# Tuning a nanobody against a SelB winged-helix domain

The target is the elongation factor SelB fourth winged-helix domain-containing protein from Clostridia.

Target sequence: MLKTRILEKNCYEEAKKLIYDYIKKNGSITAAQWRDLLNTSRKYAVALLENFDSIKLTKRIDDKRVLQD

Starting nanobody, numbered sequentially along the chain: QVKLEESGGGLVQAGGSLRLSCAASERTFNRHNTAWFRQAPGAEREFVAVISRNGDSAYYADSVKGRFTISRDNAKVTVYLQMNNLKREDTAVYFCAVIVVRESGDYISVKLYWGQGTQVTVSS

Predicted complex (target, then binder):
């Protein structure tokens, strides 16, 4: 299983701020949009989304993520 | 490492237009997606738009969709933000950022490199 390990804490915090800023303005994000925003593979994009779900930053609803209060 | 320089900001009447530029010091800029963010006084910085490294796709915040267009010219190592039909709520410092993502085995690293910003002020 791919683990989302950021070499520095600030890189992880930047990824969190990026997705937060996007969803705050757009309401939701799909895995494909997140993959494209980062210009990375689906494997890495989904691994980050699952991490954000686990820390309750995001919540998966069908094919989208929204912010979790 | 990558140095970004925003330009094109200024004072404009509501309904007017401005074009912002984000010029990079190194052609490695062309290998990454680039985004615009903005920050008004007393507010959190917010996403505005992002463009893919080759210019084939772009995503926008709902509040600017239809009014703003992000584009790029990789020969000039520059990303643009065309802002039309400007409104008072568009008043902010606008920052460009390059989104550098590195993958290595089980690890991913996301780092944003920021310019210093350019002021956009929309008067009524």
């Amino acid at each position: 299983m791919l683990k989302t390990r950021i070499l520095e804490k600030n890189c992880y915090e930047e990824a969190k701020k990026l997705i937060y800023d996007y969803i705050k303005k757009n309401g939701s994000i799909t895995a494909a949009q997140w993959r494209d925003l980062l210009n990375t593979s689906r494997k890495y994009a989904v691994a980050l989304l699952e991490n954000f779900d686990s820390i309750k930053l995001t919540k998966r609803i069908d094919d989208k993520r929204v912010l979790q209060d | 490492q990558v140095k970004l320089e925003e330009s094109g900001g200024g004072l404009v009447q509501a309904g007017g237009s401005l074009r912002l530029s984000c010029a990079a010091s190194e052609r490695t800029f062309n290998r990454h997606n680039t985004a615009w963010f903005r920050q008004a006084p007393g507010a959190e910085r917010e996403f505005v738009a992002v463009i893919s490294r080759n210019g084939d796709s772009a995503y926008y915040a709902d509040s600017v969709k239809g009014r703003f267009t992000i584009s790029r010219d990789n020969a000039k190592v520059t990303v643009y933000l065309q802002m039309n039909n400007l409104k008072r709520e568009d008043t902010a410092v606008y920052f460009c950022a390059v989104i550098v993502v590195r993958e290595s085995g089980d690890y991913i690293s996301v780092k944003l490199y920021w310019g210093q910003g350019t002021q956009v002020t929309v008067s009524s």

No experiment stands behind these structures or binding outcomes; all are computed predictions.

## L112I

Would L112I be a step backward for this binder? Yes, predicted binding worsens. In the binder's CDR3, Leu112 packs against target Glu14 and Leu18, and its backbone hydrogen-bonds to Glu14. With isoleucine, no reliable pose emerges, perhaps because branching next to the backbone disturbs that fit. The starting design remains the baseline.

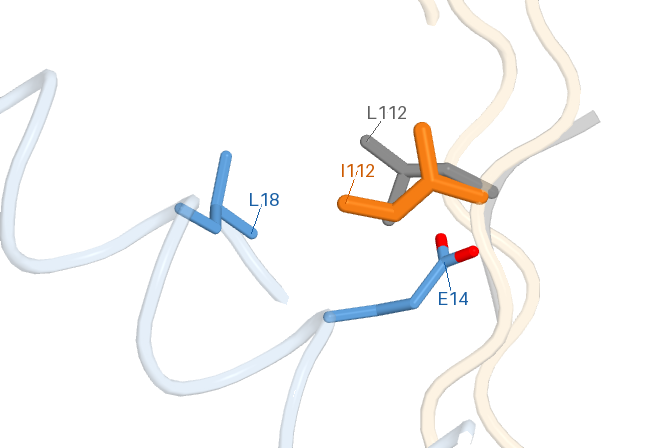
L112I near target Glu14 and Leu18, with the old side chain gray, the new one orange and target residues blue. Throughout, dashed lines are the polar contacts of just the one model drawn; the description keeps to bonds found in a majority of the models.

## V110I

Would V110I compromise the binder's hold? Yes, the predictions suggest so, and the mutation is dropped. Both side chains at this CDR3 position touch target Ala15 and Leu38, so the contacts do not explain the loss. The extra carbon may crowd a snug site.

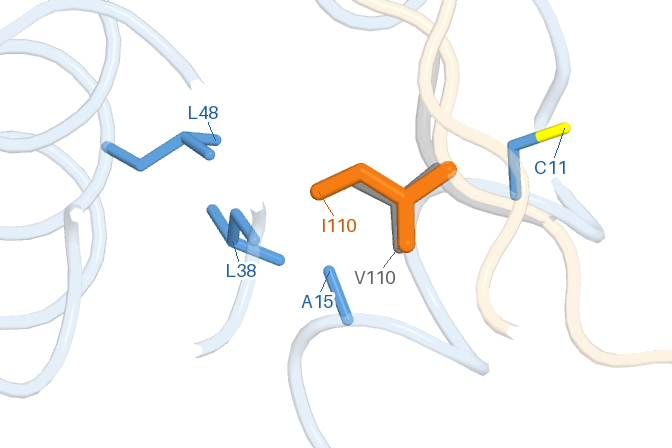
V110I among target Cys11, Ala15, Leu38 and Leu48.

## D106N, I108W and S109F

If built, would a candidate with D106N, I108W and S109F beat the baseline? Probably not; it is predicted to fall far short. Binder Asp106 and Ser109 only graze the target, but Ile108 nestles against target Thr4, Thr40, Tyr44 and Leu48 and pairs backbones with Arg5. The large aromatics may not fit, though the uncertain pose singles out no mutation.

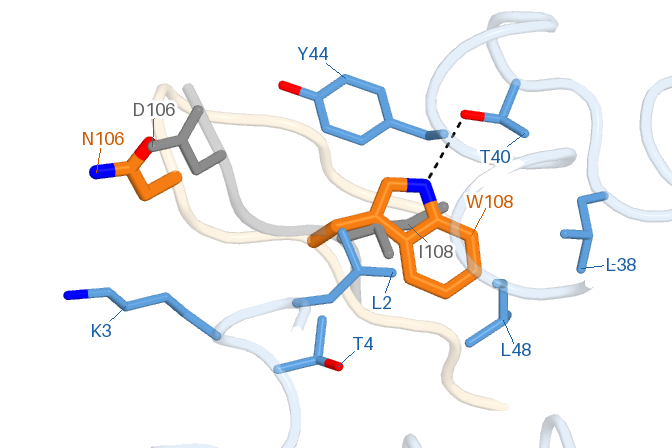
I108W and D106N near target Leu2, Thr4, Thr40, Tyr44 and Leu48.

## N33F, S104Y and I108L

Do N33F, S104Y and I108L make a weaker binder? Yes, much weaker by prediction, with no dependable pose. In CDR1, Asn33 hydrogen-bonds to the backbone of target Asp36 and Leu37, which phenylalanine's side chain cannot do. Binder Ser104, lightly touching target Tyr44, also grows, and position 108 changes shape, so any of them could contribute.

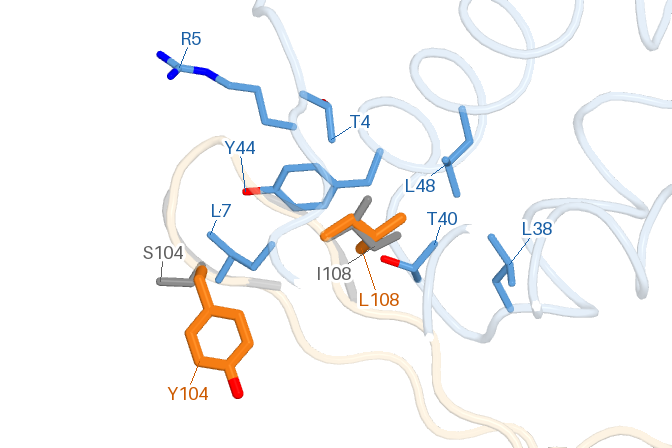
I108L and S104Y near target Thr4, Arg5, Thr40, Tyr44 and Leu48.

## Y107R, V110L and K111N

After Y107R, V110L and K111N, is binding more or less avid? Far less, the modelling suggests, and the complex becomes uncertain. Binder Tyr107 rests on target Arg5, where an arginine could be repelled. Leucine enlarges position 110, and asparagine cannot keep binder Lys111's salt bridge to target Glu14. Their effects cannot be separated.

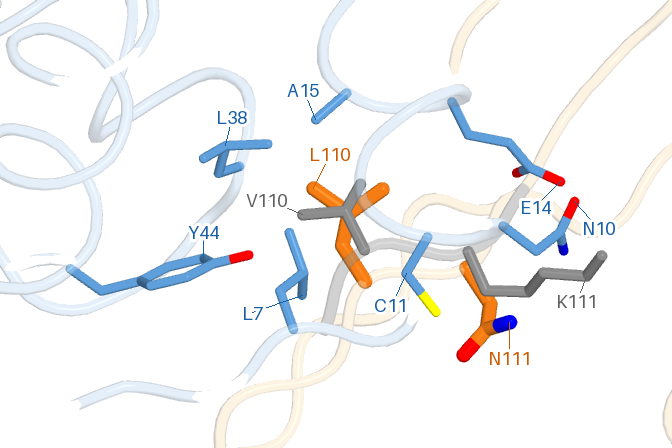
V110L and K111N near target Cys11, Glu14, Ala15 and Leu38.

## I99R

Could you say whether I99R is a favorable change? It is predicted to be strongly unfavorable. Ile99 in CDR3 packs against target Leu18, and the arginine candidate finds no convincing pose. A long, charged side chain probably suits this hydrophobic spot poorly.

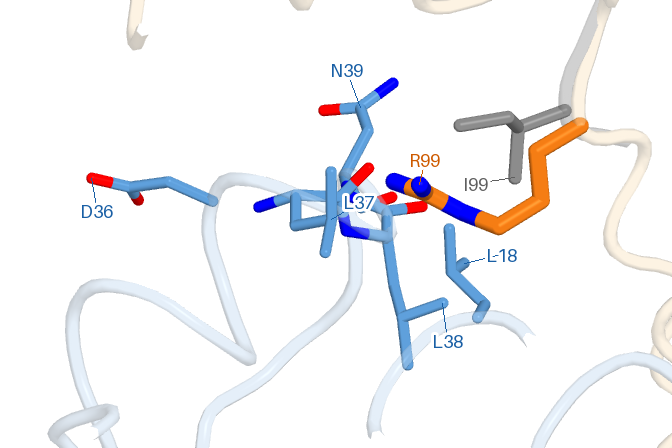
I99R laid onto the earlier design's pose, near target Leu18, Leu37 and Leu38.

## V101T

Would V101T be a step backward? No, it is a predicted step forward. Val101 in CDR3 packs on target Leu38, at the end of a helix. Threonine has nearly the same shape, but its hydroxyl hydrogen-bonds to that residue's backbone. Helix ends often leave backbone groups available, which plausibly explains the gain. This candidate becomes the baseline.

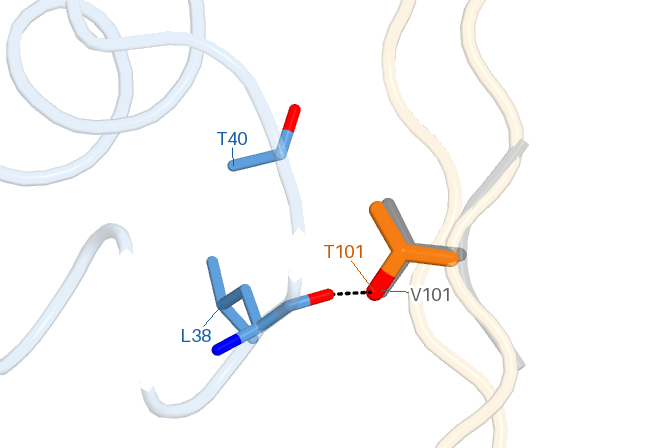
V101T beside target Leu38 and Thr40.

## G105A, Y107D and L112Y

Would G105A, Y107D and L112Y loosen the binder's grip? Yes, severely, according to the prediction. In the baseline, binder Gly105 makes a backbone hydrogen bond to target Tyr44, Tyr107 lies against target Arg5 and Leu7, and Leu112 meets target Glu14 and Leu18. Tyrosine may be too bulky at 112, but the candidate has no trustworthy pose to check.

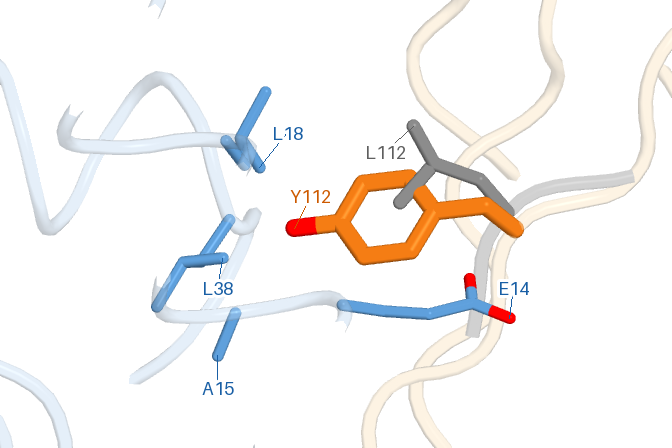
L112Y laid onto the earlier design's pose, near target Glu14, Ala15 and Leu18.

## I99Q, I108T and S109A

Would a candidate with I99Q, I108T and S109A outdo the baseline? No, it is expected to trail badly, and its placement is unresolved. The binder's isoleucines, which cover target Leu18 and Leu48, turn polar, while Ser109, now against target Cys11, loses its hydroxyl. Poorer hydrophobic packing is a reasonable guess.

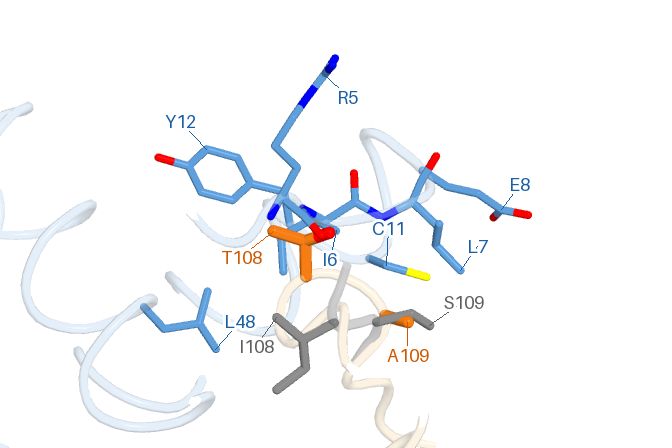
I108T and S109A laid onto the earlier design's pose, near target Arg5, Cys11 and Leu48.

## Y59F, S104T and I108P

Do Y59F, S104T and I108P weaken the binder? No, predicted binding is about unchanged, and the baseline stays. In CDR2, Phe59 still packs on target Asp36 but loses the hydrogen bond to it and the contact with Gln33. Binder Thr104, like serine, only brushes target Tyr44. Binder Pro108 keeps target Tyr44 and Leu48, but gives up Thr4, Thr40 and the backbone bond to Arg5.

New contacts may compensate: binder Glu103 bonds to the backbone of target Ser41, and binder Tyr107 reaches target Ala47 and Leu48.

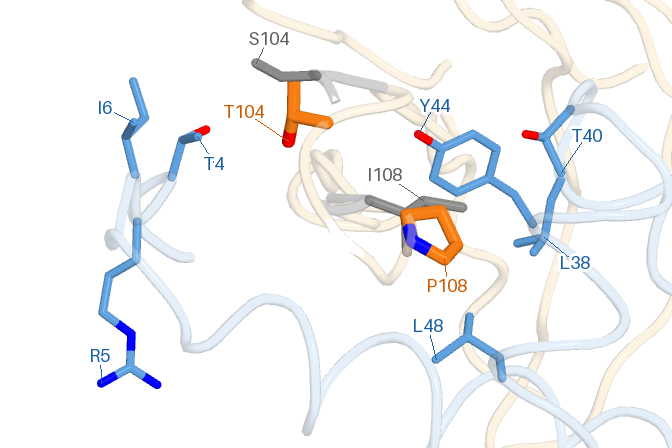
I108P and S104T near target Thr4, Arg5, Thr40, Tyr44 and Leu48.

## G105V, Y107Q and V110I

With G105V, Y107Q and V110I, is binding more or less avid? Much less, by computation, and no clear pose forms. The mutations alter CDR3 where it meets target Tyr44, Arg5 and Ala15, respectively. V110I was already unfavorable alone, though the others may deepen the loss.

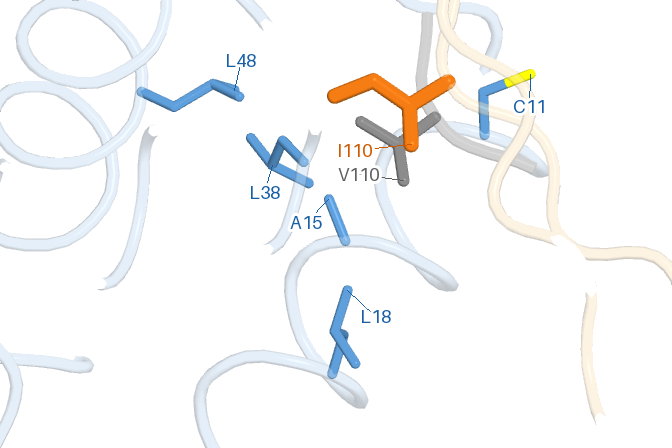
V110I near target Cys11, Ala15, Leu18 and Leu38.

## Y59A, G105N and L112F

Are Y59A, G105N and L112F favorable together? No, they are predicted to be very unfavorable, leaving the pose in doubt. Alanine removes the binder's ring and hydroxyl from target Asp36, asparagine adds a side chain near target Tyr44, and phenylalanine adds bulk by target Leu18. The blame cannot be assigned to any one of them.

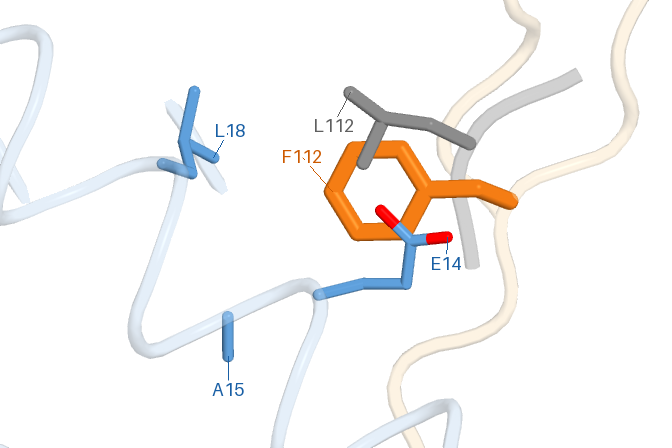
L112F near target Glu14, Ala15 and Leu18.

## K111S

Would K111S set the binder back? Yes, modelled binding worsens. Lys111 in CDR3 packs against target Glu14 and forms a salt bridge with it, whereas the short, neutral serine only skims target Cys11. Losing the charge pair is the likely cost, and lysine stays.

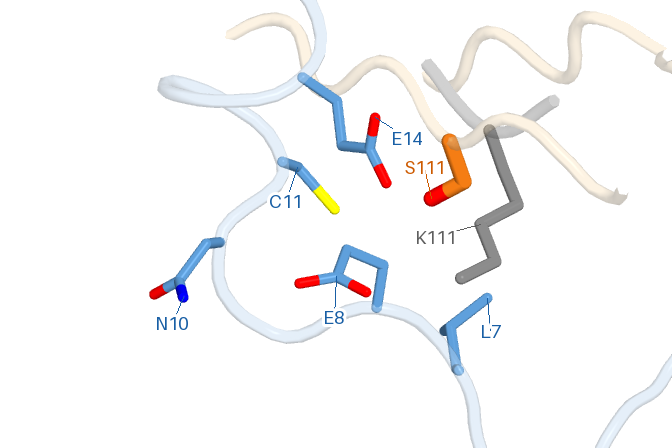
K111S near target Asn10, Cys11 and Glu14.

## R53W, G105L and Y107D

Would R53W, G105L and Y107D compromise the hold? Unlikely; it is predicted to tighten, making this the new baseline. Trp53 in CDR2 hardly meets target Asn39, much like the arginine before it. Binder Leu105 keeps the backbone bond to target Tyr44, so glycine is not essential there. Binder Asp107 gives up packing on target Arg5 and Leu7 and sits near the like-charged Glu8.

Elsewhere, binder Glu103 gains a bond to the backbone of target Ser41, while binder Ile108 loses target Thr4 and Arg5. These contacts do not readily explain the improvement, and no single mutation can take the credit.

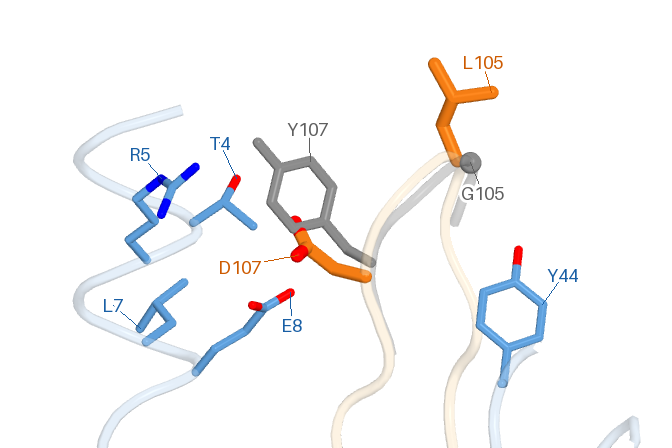
Y107D and G105L near target Arg5, Leu7, Glu8 and Tyr44.

## S109G

If built, would the S109G candidate beat the baseline? Probably not; it falls short in the prediction. Ser109 in CDR3 packs on target Cys11, which glycine scarcely reaches. Lost contact and a floppier loop could both contribute.

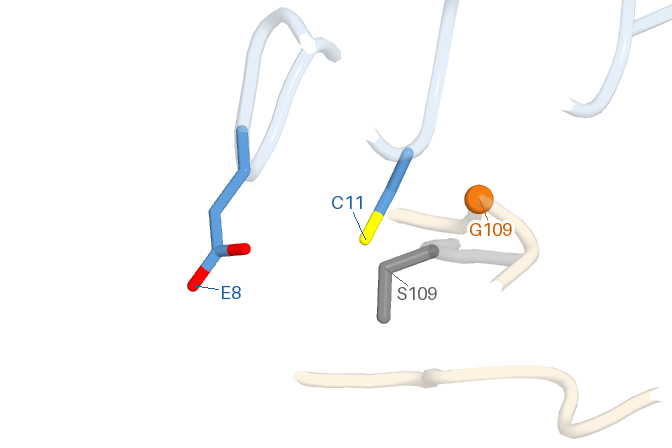
S109G near target Glu8 and Cys11.

## S57T

Does S57T make a weaker binder? No, a stronger one by prediction, and it becomes the baseline. At this CDR2 position, serine and threonine both make only glancing contact with target Asp36, so the contacts leave the gain unexplained. Threonine might steady the binder's local backbone.

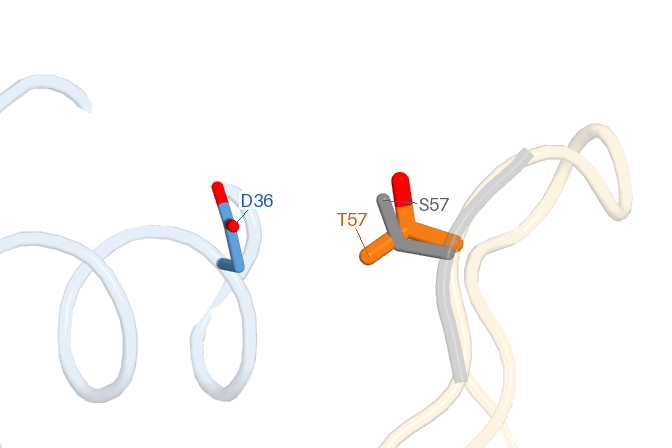
S57T beside target Asp36.

## I108L

After I108L, is binding more or less avid? Far less, the prediction indicates. Binder Leu108 retains target Tyr44 and Leu48 but loses Thr40, and binder Leu112 loses its backbone bond to target Glu14. Moving the side-chain branch may shift CDR3 more widely. Losing Thr40 is unlikely to be the whole story, since the proline candidate also lost it and held level.

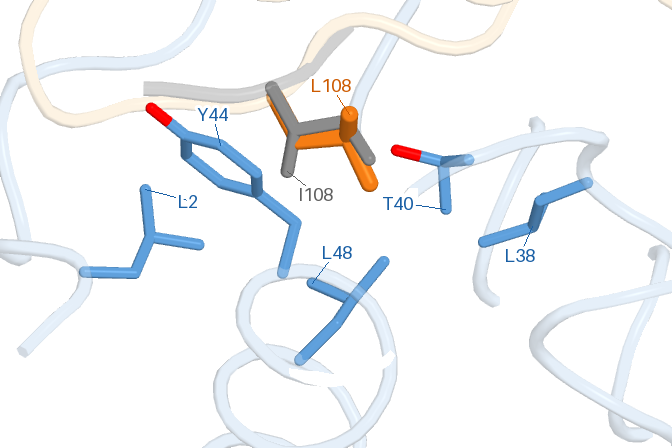
I108L near target Leu38, Thr40, Tyr44 and Leu48.

## N33M

Is N33M a favorable change? No, it is computed to be highly unfavorable, with no settled pose. Methionine lacks the amide through which binder Asn33 hydrogen-bonds to the backbone of target Asp36 and Leu37. As with phenylalanine, losing that polar anchor probably matters.

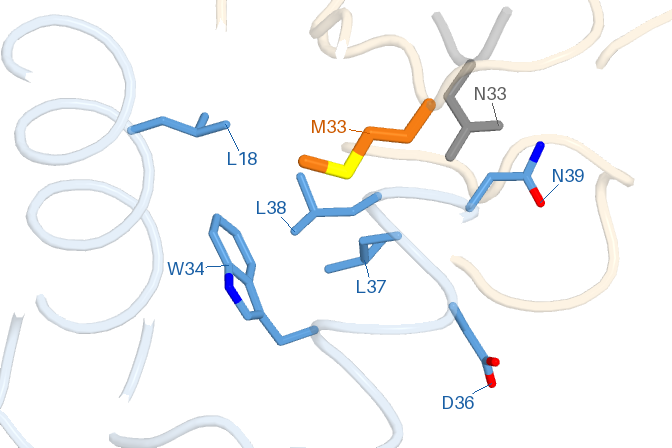
N33M near target Asp36, Leu37 and Leu38.

## What this target wants

The best design carries R53W, S57T, V101T, G105L and Y107D. It has a confidently modelled interface and is predicted to bind far better than the start.

Final sequence: QVKLEESGGGLVQAGGSLRLSCAASERTFNRHNTAWFRQAPGAEREFVAVISWNGDTAYYADSVKGRFTISRDNAKVTVYLQMNNLKREDTAVYFCAVIVTRESLDDISVKLYWGQGTQVTVSS

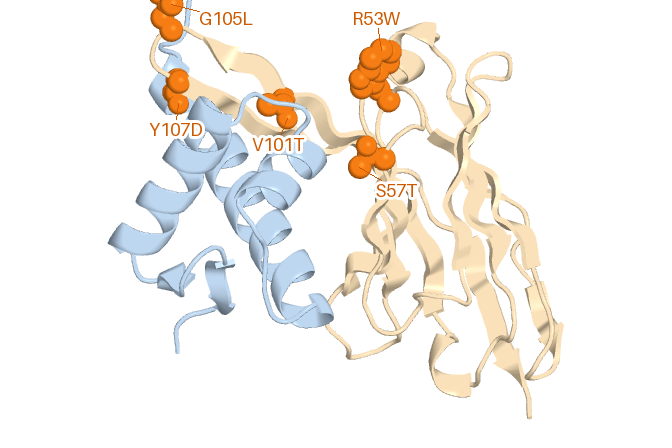
The whole final complex, with the target pale blue, the binder pale orange and side chains that differ from the start as orange spheres.

The predictions favor small polar side chains facing the target's backbone at Asp36 to Leu38, supplied by binder Asn33 and Thr101. They favor closely fitted aliphatic residues in CDR3: Ile99 on target Leu18, Ile108 on target Thr40, Tyr44 and Leu48, and Val110 on target Ala15 and Leu38. Target Glu14 is best served by binder Lys111's positive charge and Leu112's backbone, and target Cys11 by binder Ser109. Threonine is preferred to serine at binder position 57, for unclear reasons.

Other contacts go untested by mutation. Binder Glu103 bonds to target Thr40 and Ser41, while framework Phe37 and Phe47 pack on target Asp21, and framework Arg45 and Glu46 form salt bridges with target Asp21 and Lys25.

The predictions argue against putting arginine at binder position 99, removing the amide at 33 or the charge at 111, and trimming 109 to glycine. They also warn against assuming that similar hydrophobic residues are interchangeable: I108L, V110I and L112I each lower predicted binding on their own.